The surface this minibinder covered on its target, an archaeal DUF433 domain-containing protein, was mostly helical, with a stretch of nonpolar side chains and several charged ones. The 78-residue binder lay against it using its first and third helices. Every structure and outcome described here came from computation, and none was measured.

Target sequence: MNVKELITIDPDVCFGKPHIKGTRIKVSFILELVSSGWTIKQILQEYNHLYREQVIACLIYAGHVVDIYEGKVEISNEI

Starting binder: SDQETYEFLADRARSIAKLIKRLAPNDPKVVNYVNDLEKELEKVENSDDTTEEKIVKAVIIVIKLLKALAKVLAALAQ

Here is the predicted structure of the unmutated complex.
Amino acid sequence: MNVKELITIDPDVCFGKPHIKGTRIKVSFILELVSSGWTIKQILQEYNHLYREQVIACLIYAGHVVDIYEGKVEISNEI
Amino acid sequence: SDQETYEFLADRARSIAKLIKRLAPNDPKVVNYVNDLEKELEKVENSDDTTEEKIVKAVIIVIKLLKALAKVLAALAQ
């Protein structure tokens, strides 16, 4: 799955926060639902304009945030 | 695939945990919290859950670890 095909950043949408392309649904909103105990099935039932790959892309996006932090540590270790 | 997604999230969770312990090795509250989350991830791995259920549980662990990392980074910026 290619996350950047489904998730985008646009300064005019969601105050520039990462969101599902073609919607006003932020990645952080999906992550909050999951953190509150929602299943993927429940999310798709309530937000029936979304499809499964869009929801999964939000979950994968959380994992990519880690890659940024790993780079910061490597820079620090150079000092 | 769902299995690849799970493995990615589990790997990232372990990476965040290692990073936090590298940044705050002498903070027992942080280290114990991270160790507990690593134990939770191991339980998810070995559970009878479906792969989709494991994805959900793994991302919750990733989110908790990212929040802990943010607190550690903020403390170091002081």

Each mutant was built on the best design so far and compared with it. Mutations always refer to the binder.

The first mutant, R12K, scored above the starting design. In helix 1, the arginine had rested against the target's G63 and V66 and formed a salt bridge with its D67. Lysine did the same, while binder L19 lost touch with target Y69, so the contacts offered no clear reason for the gain. R12K was carried forward.

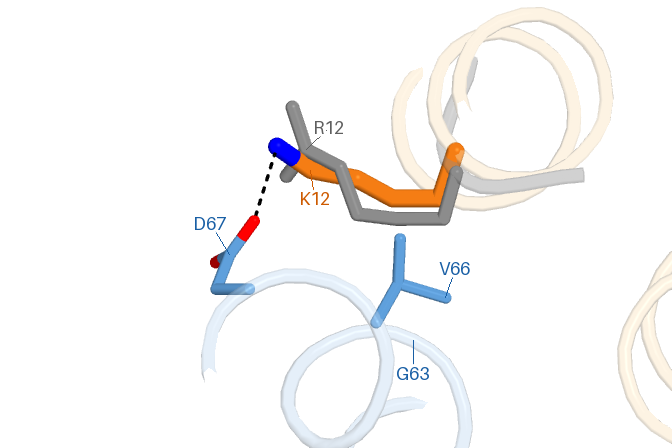
R12K beside target G63, V66 and D67, with the old side chain gray, the new one orange and the target's residues blue. These views use one predicted model apiece and draw its polar contacts as dashes; the description keeps to bonds found in a majority of the models.

With V59A/A70R, both in helix 3, predicted affinity rose sharply. The smaller alanine kept valine's contact with target L59, and arginine reached target Y69 from a position that had lacked a steady partner. An easier fit at 59, the added contact at 70, or both could have been responsible. Both mutations were kept.

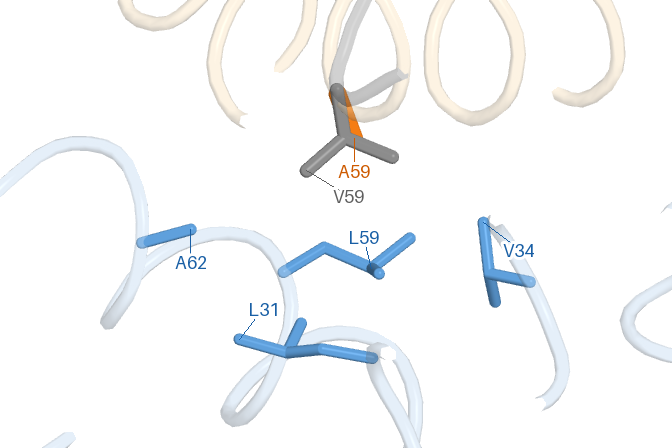
V59A with target L31, V34, L59 and A62.

I63L was predicted to be tolerated, scoring about level with the best design so far. Either isomer lay against target L31, suggesting that this nonpolar contact did not depend on where the side chain branched. Isoleucine stayed.

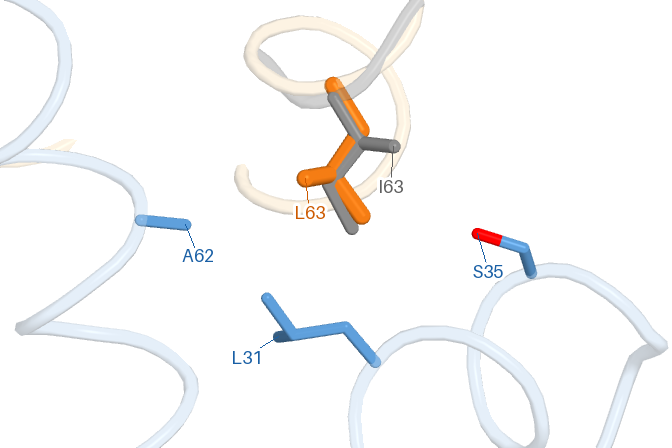
I63L with target L31, S35 and A62.

The predicted effect of D2E/F8L was strongly negative. In helix 1, D2 had formed a salt bridge with target R52, and the F8 ring had covered target I60, G63 and H64. The mutant could not be placed reliably on the target, leaving it unclear whether the longer acid or the missing ring mattered more. Neither mutation was retained.

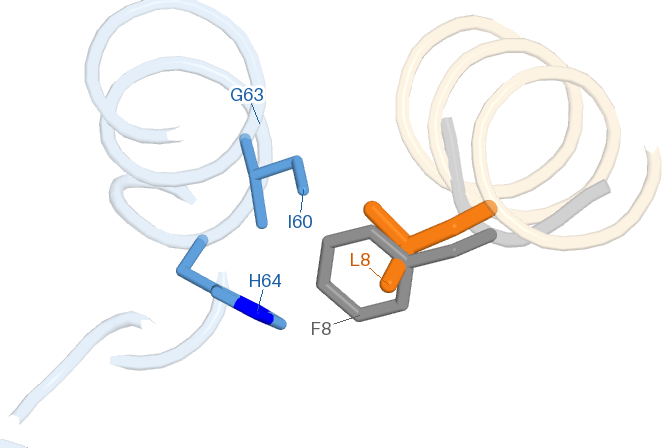
F8L with target I60, G63 and H64.

L23M/V62D scored far below the best design so far and was dropped. Methionine preserved leucine's contact with target V73. In helix 3, however, valine had sat against target A62, whereas aspartate only grazed target G63. The cost of putting a charge in a nonpolar spot was a plausible cause, though V62D was never tried alone.

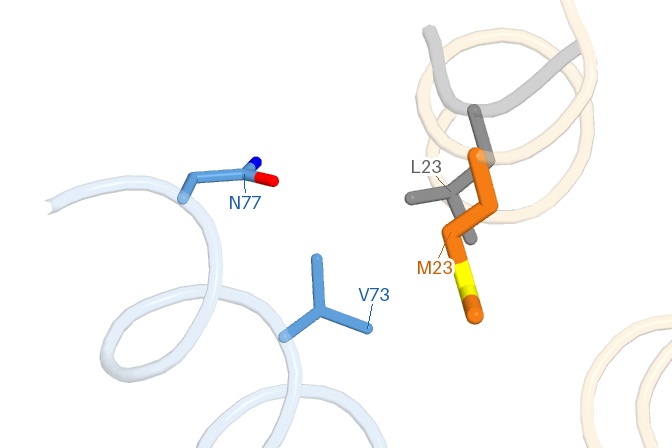
L23M with target V73 and N77.

L9F was predicted to be severely damaging. The helix 1 leucine had only brushed target L59, I60 and G63, yet phenylalanine left the binder without a dependable placement. Light contact may not have meant spare room for a rigid ring. Leucine remained.

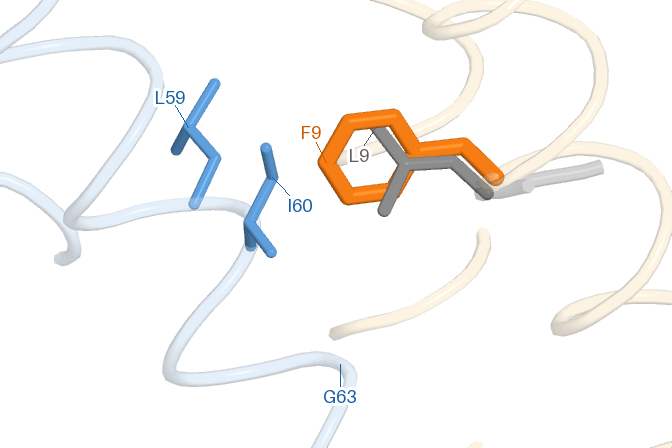
L9F with target L59, I60 and G63.

With I16K, predicted affinity fell steeply. Isoleucine in helix 1 had leaned on target V66; lysine instead hydrogen-bonded to the backbone of target G63 and V65, and the binder shifted. Binder L9 and L66 gained contacts with target L59 and A62, respectively, but binder K12, L19 and L23 lost theirs with target V66, E70 and V73. Accommodating the charge apparently disturbed the fit of the helix, and the mutation was discarded.

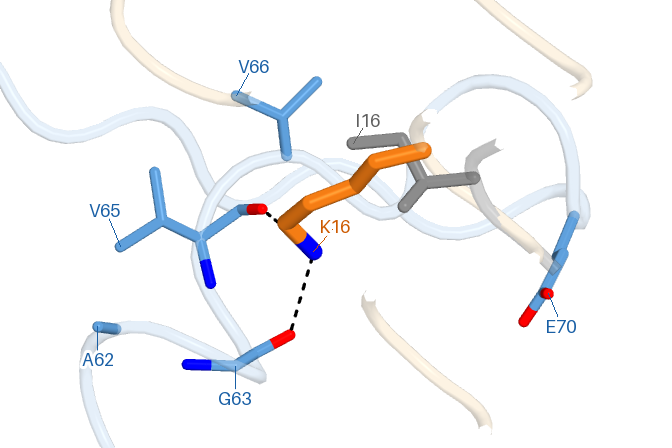
I16K with target A62, G63, V65, V66 and E70.

I16H/L73I had a large negative predicted effect. Histidine still met target V66 and isoleucine still met target Y69, but binder K12 and L66 lost their respective contacts with those two residues. The hydrogen bond from binder S15 to target E70 also disappeared. The new shapes may have unsettled their neighbors, and neither was kept.

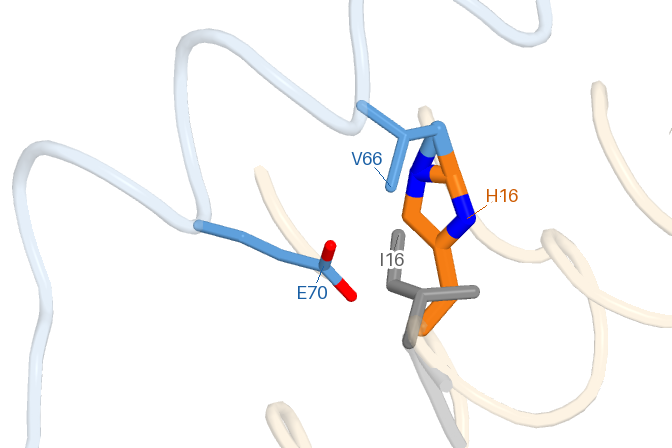
I16H with target V66 and E70.

L19Y/I60V was predicted to be advantageous. In helix 1, leucine had touched target E70 and V73; tyrosine held on to E70 and hydrogen-bonded to the backbone of target Y69, something a leucine side chain cannot do. In helix 3, valine preserved isoleucine's contact with target V34, which binder V56 now reached too, while binder L23 parted from target V73. Either the new bond or the repacking could have helped. This mutant became the best design so far.

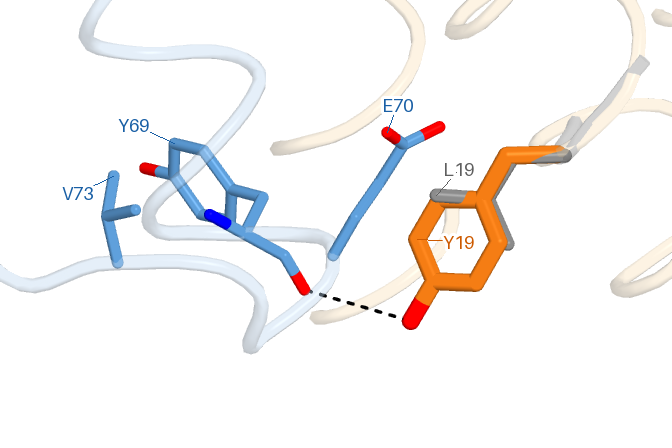
L19Y with target Y69, E70 and V73.

K67D/R70E left predicted affinity essentially unchanged. Binder position 67 had no lasting target contact with either side chain. At 70, the arginine by now only skimmed target Y69, and glutamate hydrogen-bonded to it, while binder K12 lost its packing against target D67. These two helix 3 positions seemed to have little need for positive charge, but the mutant was not adopted.

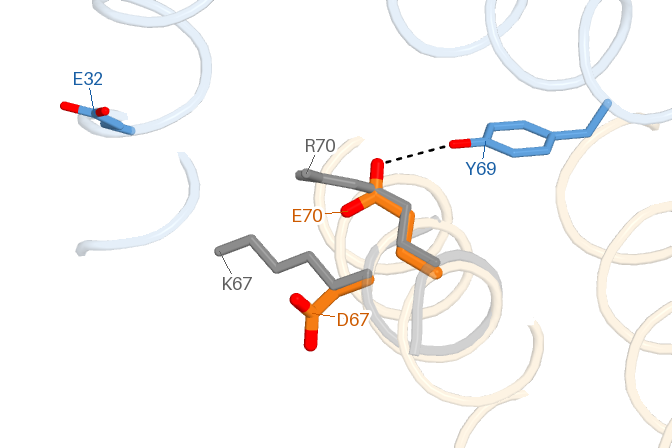
K67D/R70E with target E32 and Y69.

For V56K/L69F, the predicted effect was heavily negative. In helix 3, V56 had nestled against target V34 and I40, and L69 against target Y69. No trustworthy arrangement emerged for the mutant, which was set aside. A charge on the nonpolar patch or a ring crowding the target's tyrosine might each have been enough.

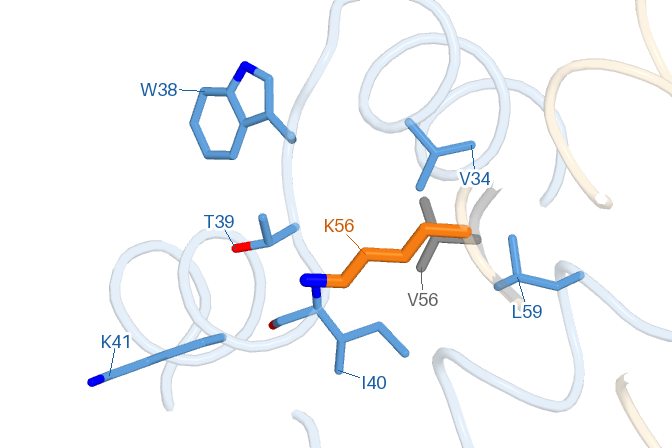
V56K laid onto the earlier design's pose, with target V34, W38, T39, I40, K41 and L59.

E52N/V62L brought a steep fall in predicted affinity. The helix 3 glutamate had both touched target I40 and formed a salt bridge with target R52; asparagine offered only a hydrogen bond to that arginine. Leucine, like valine, met target A62. Elsewhere, binder K67 gained a salt bridge with target E32, and binder Y19 moved its packing from target E70 to Y69. Binder S15 lost its bond to target E70, and binder K12 its packing against target D67. The missing charge or the extra bulk could have been at fault, and both mutations were dropped.

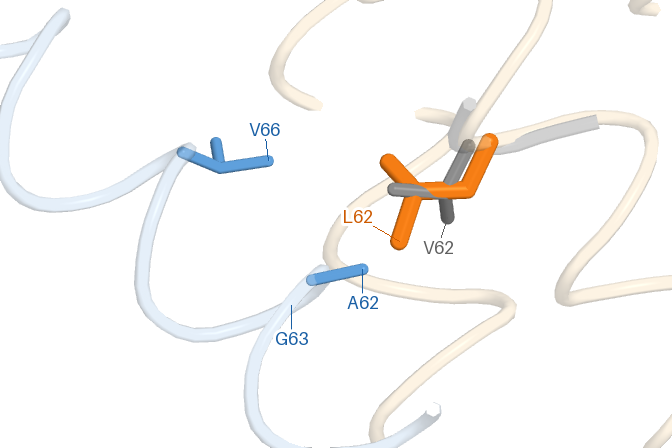
V62L with target A62, G63 and V66.

L9Y/L69M was predicted to be highly damaging and was not kept. The two leucines had made glancing contact with target L59, I60 and G63 and firmer contact with target Y69, respectively. The mutant's position on the target was uncertain, echoing L9F, although methionine may also have contributed.

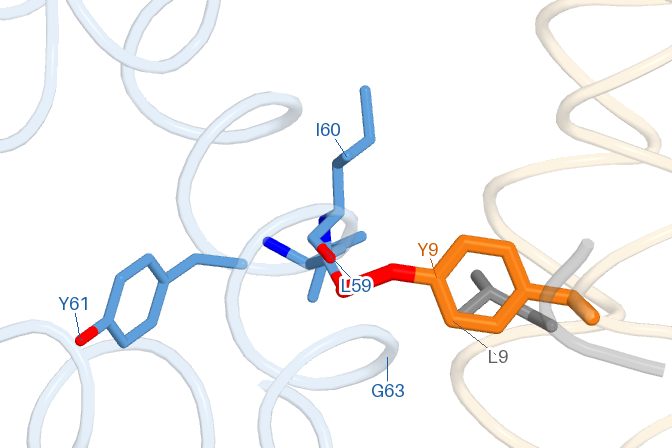
L9Y with target L59, I60, Y61 and G63.

A59Y scored far below the best design so far. Alanine had fitted against target L59, but tyrosine yielded no convincing complex. A site that had accommodated valine and alanine probably lacked space for an aromatic ring. Alanine stayed.

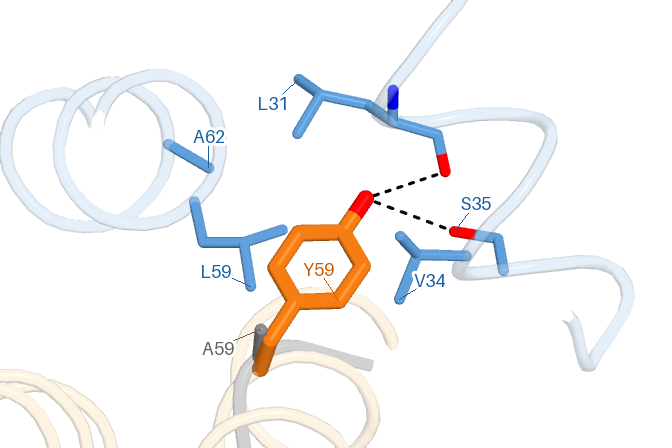
A59Y with target L31, V34, S35, L59 and A62.

With E52Y, predicted affinity fell a long way. Tyrosine lay against target R52 and I56, giving up glutamate's salt bridge and its contact with target I40. Binder D2 also lost its bridge to target R52, and binder V56 left target V34, though binder Y19 gained packing against target Y69. The ring appeared to be a poor substitute for charge pairing, and glutamate was retained.

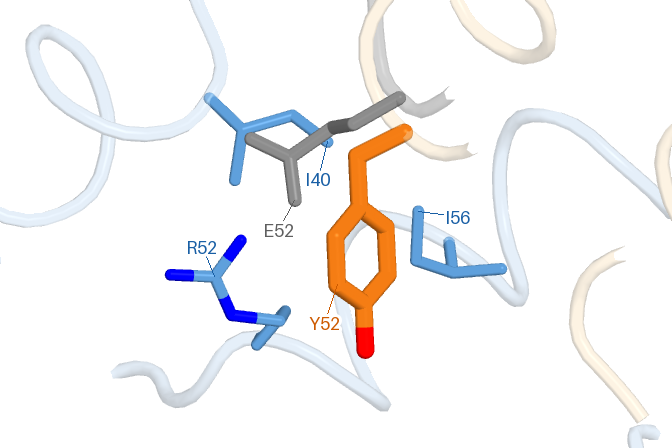
E52Y with target I40, R52 and I56.

The predicted effect of F8I/L69I was negative. Isoleucine at 8 made no consistent contact where phenylalanine had spanned target I60, G63 and H64. Isoleucine at 69 still met target Y69, while binder K12 lost its packing against target D67. The shorter reach at 8 seemed the likelier cause, but the mutations were not separated. Neither went forward.

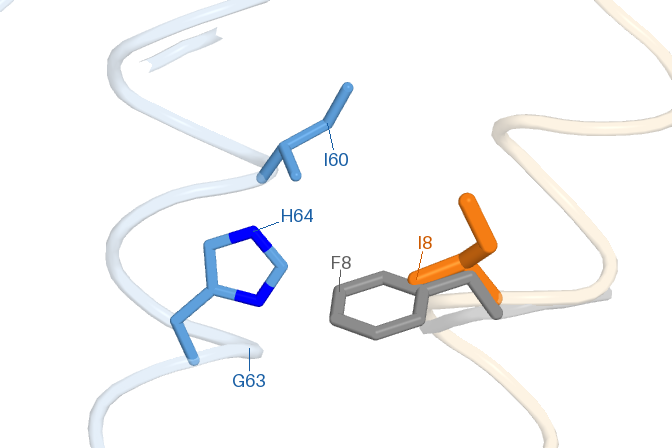
F8I with target I60, G63 and H64.

L9W/E52Y was predicted to be very damaging. It put a still larger ring where leucine had brushed target L59, I60 and G63, and removed the glutamate paired with target R52. The complex could not be modelled with confidence. Since E52Y had already scored poorly alone, tryptophan's share was unclear, and the mutant was discarded.

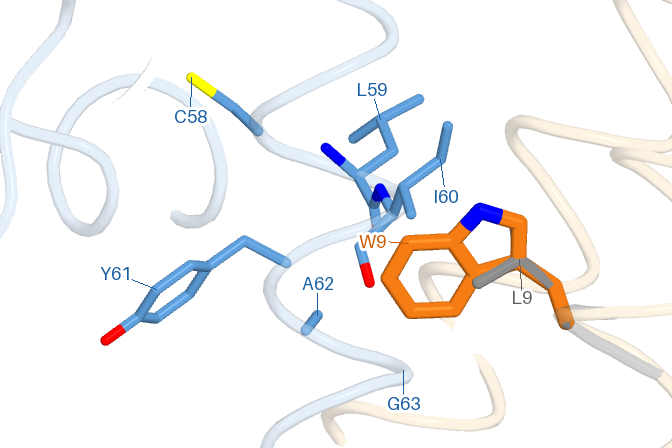
L9W laid onto the earlier design's pose, with target C58, L59, I60, Y61, A62 and G63.

The best design overall carried R12K/L19Y/V59A/I60V/A70R. It scored far above the start, and its interface was predicted with confidence.

Final binder: SDQETYEFLADKARSIAKYIKRLAPNDPKVVNYVNDLEKELEKVENSDDTTEEKIVKAAVIVIKLLKALRKVLAALAQ

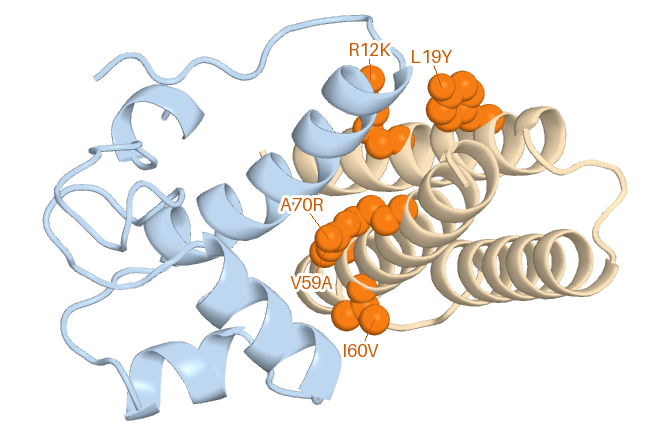
The whole final complex, with the target pale blue, the binder pale orange and the side chains that differ from the start as orange spheres.

On the binder's first helix, the predictions favored phenylalanine at 8 over target I60, G63 and H64, lysine at 12 beside target D67, and a nonpolar side chain at 16 against target V66. Tyrosine at 19, bonded to the target's backbone, was favored in combination with valine at 60. Acids at binder positions 2 and 52 paired with target R52 from both contacting helices.

On the third helix, they favored compact nonpolar residues: V56 and V60 against target V34, A59 against target L59, and V62 against target A62. Isoleucine or leucine served at 63, and binder leucines 66, 69 and 73 gathered around target Y69. Positions 67 and 70 tolerated a joint charge reversal.

The clearest things to avoid, on these predictions, were aromatic rings at binder positions 9 and 59, lysine at 16, and trading the acid at 52 for tyrosine. Charges at 56 or 62 and loss of the ring at 8 also looked unfavorable, though that evidence came only from paired mutations.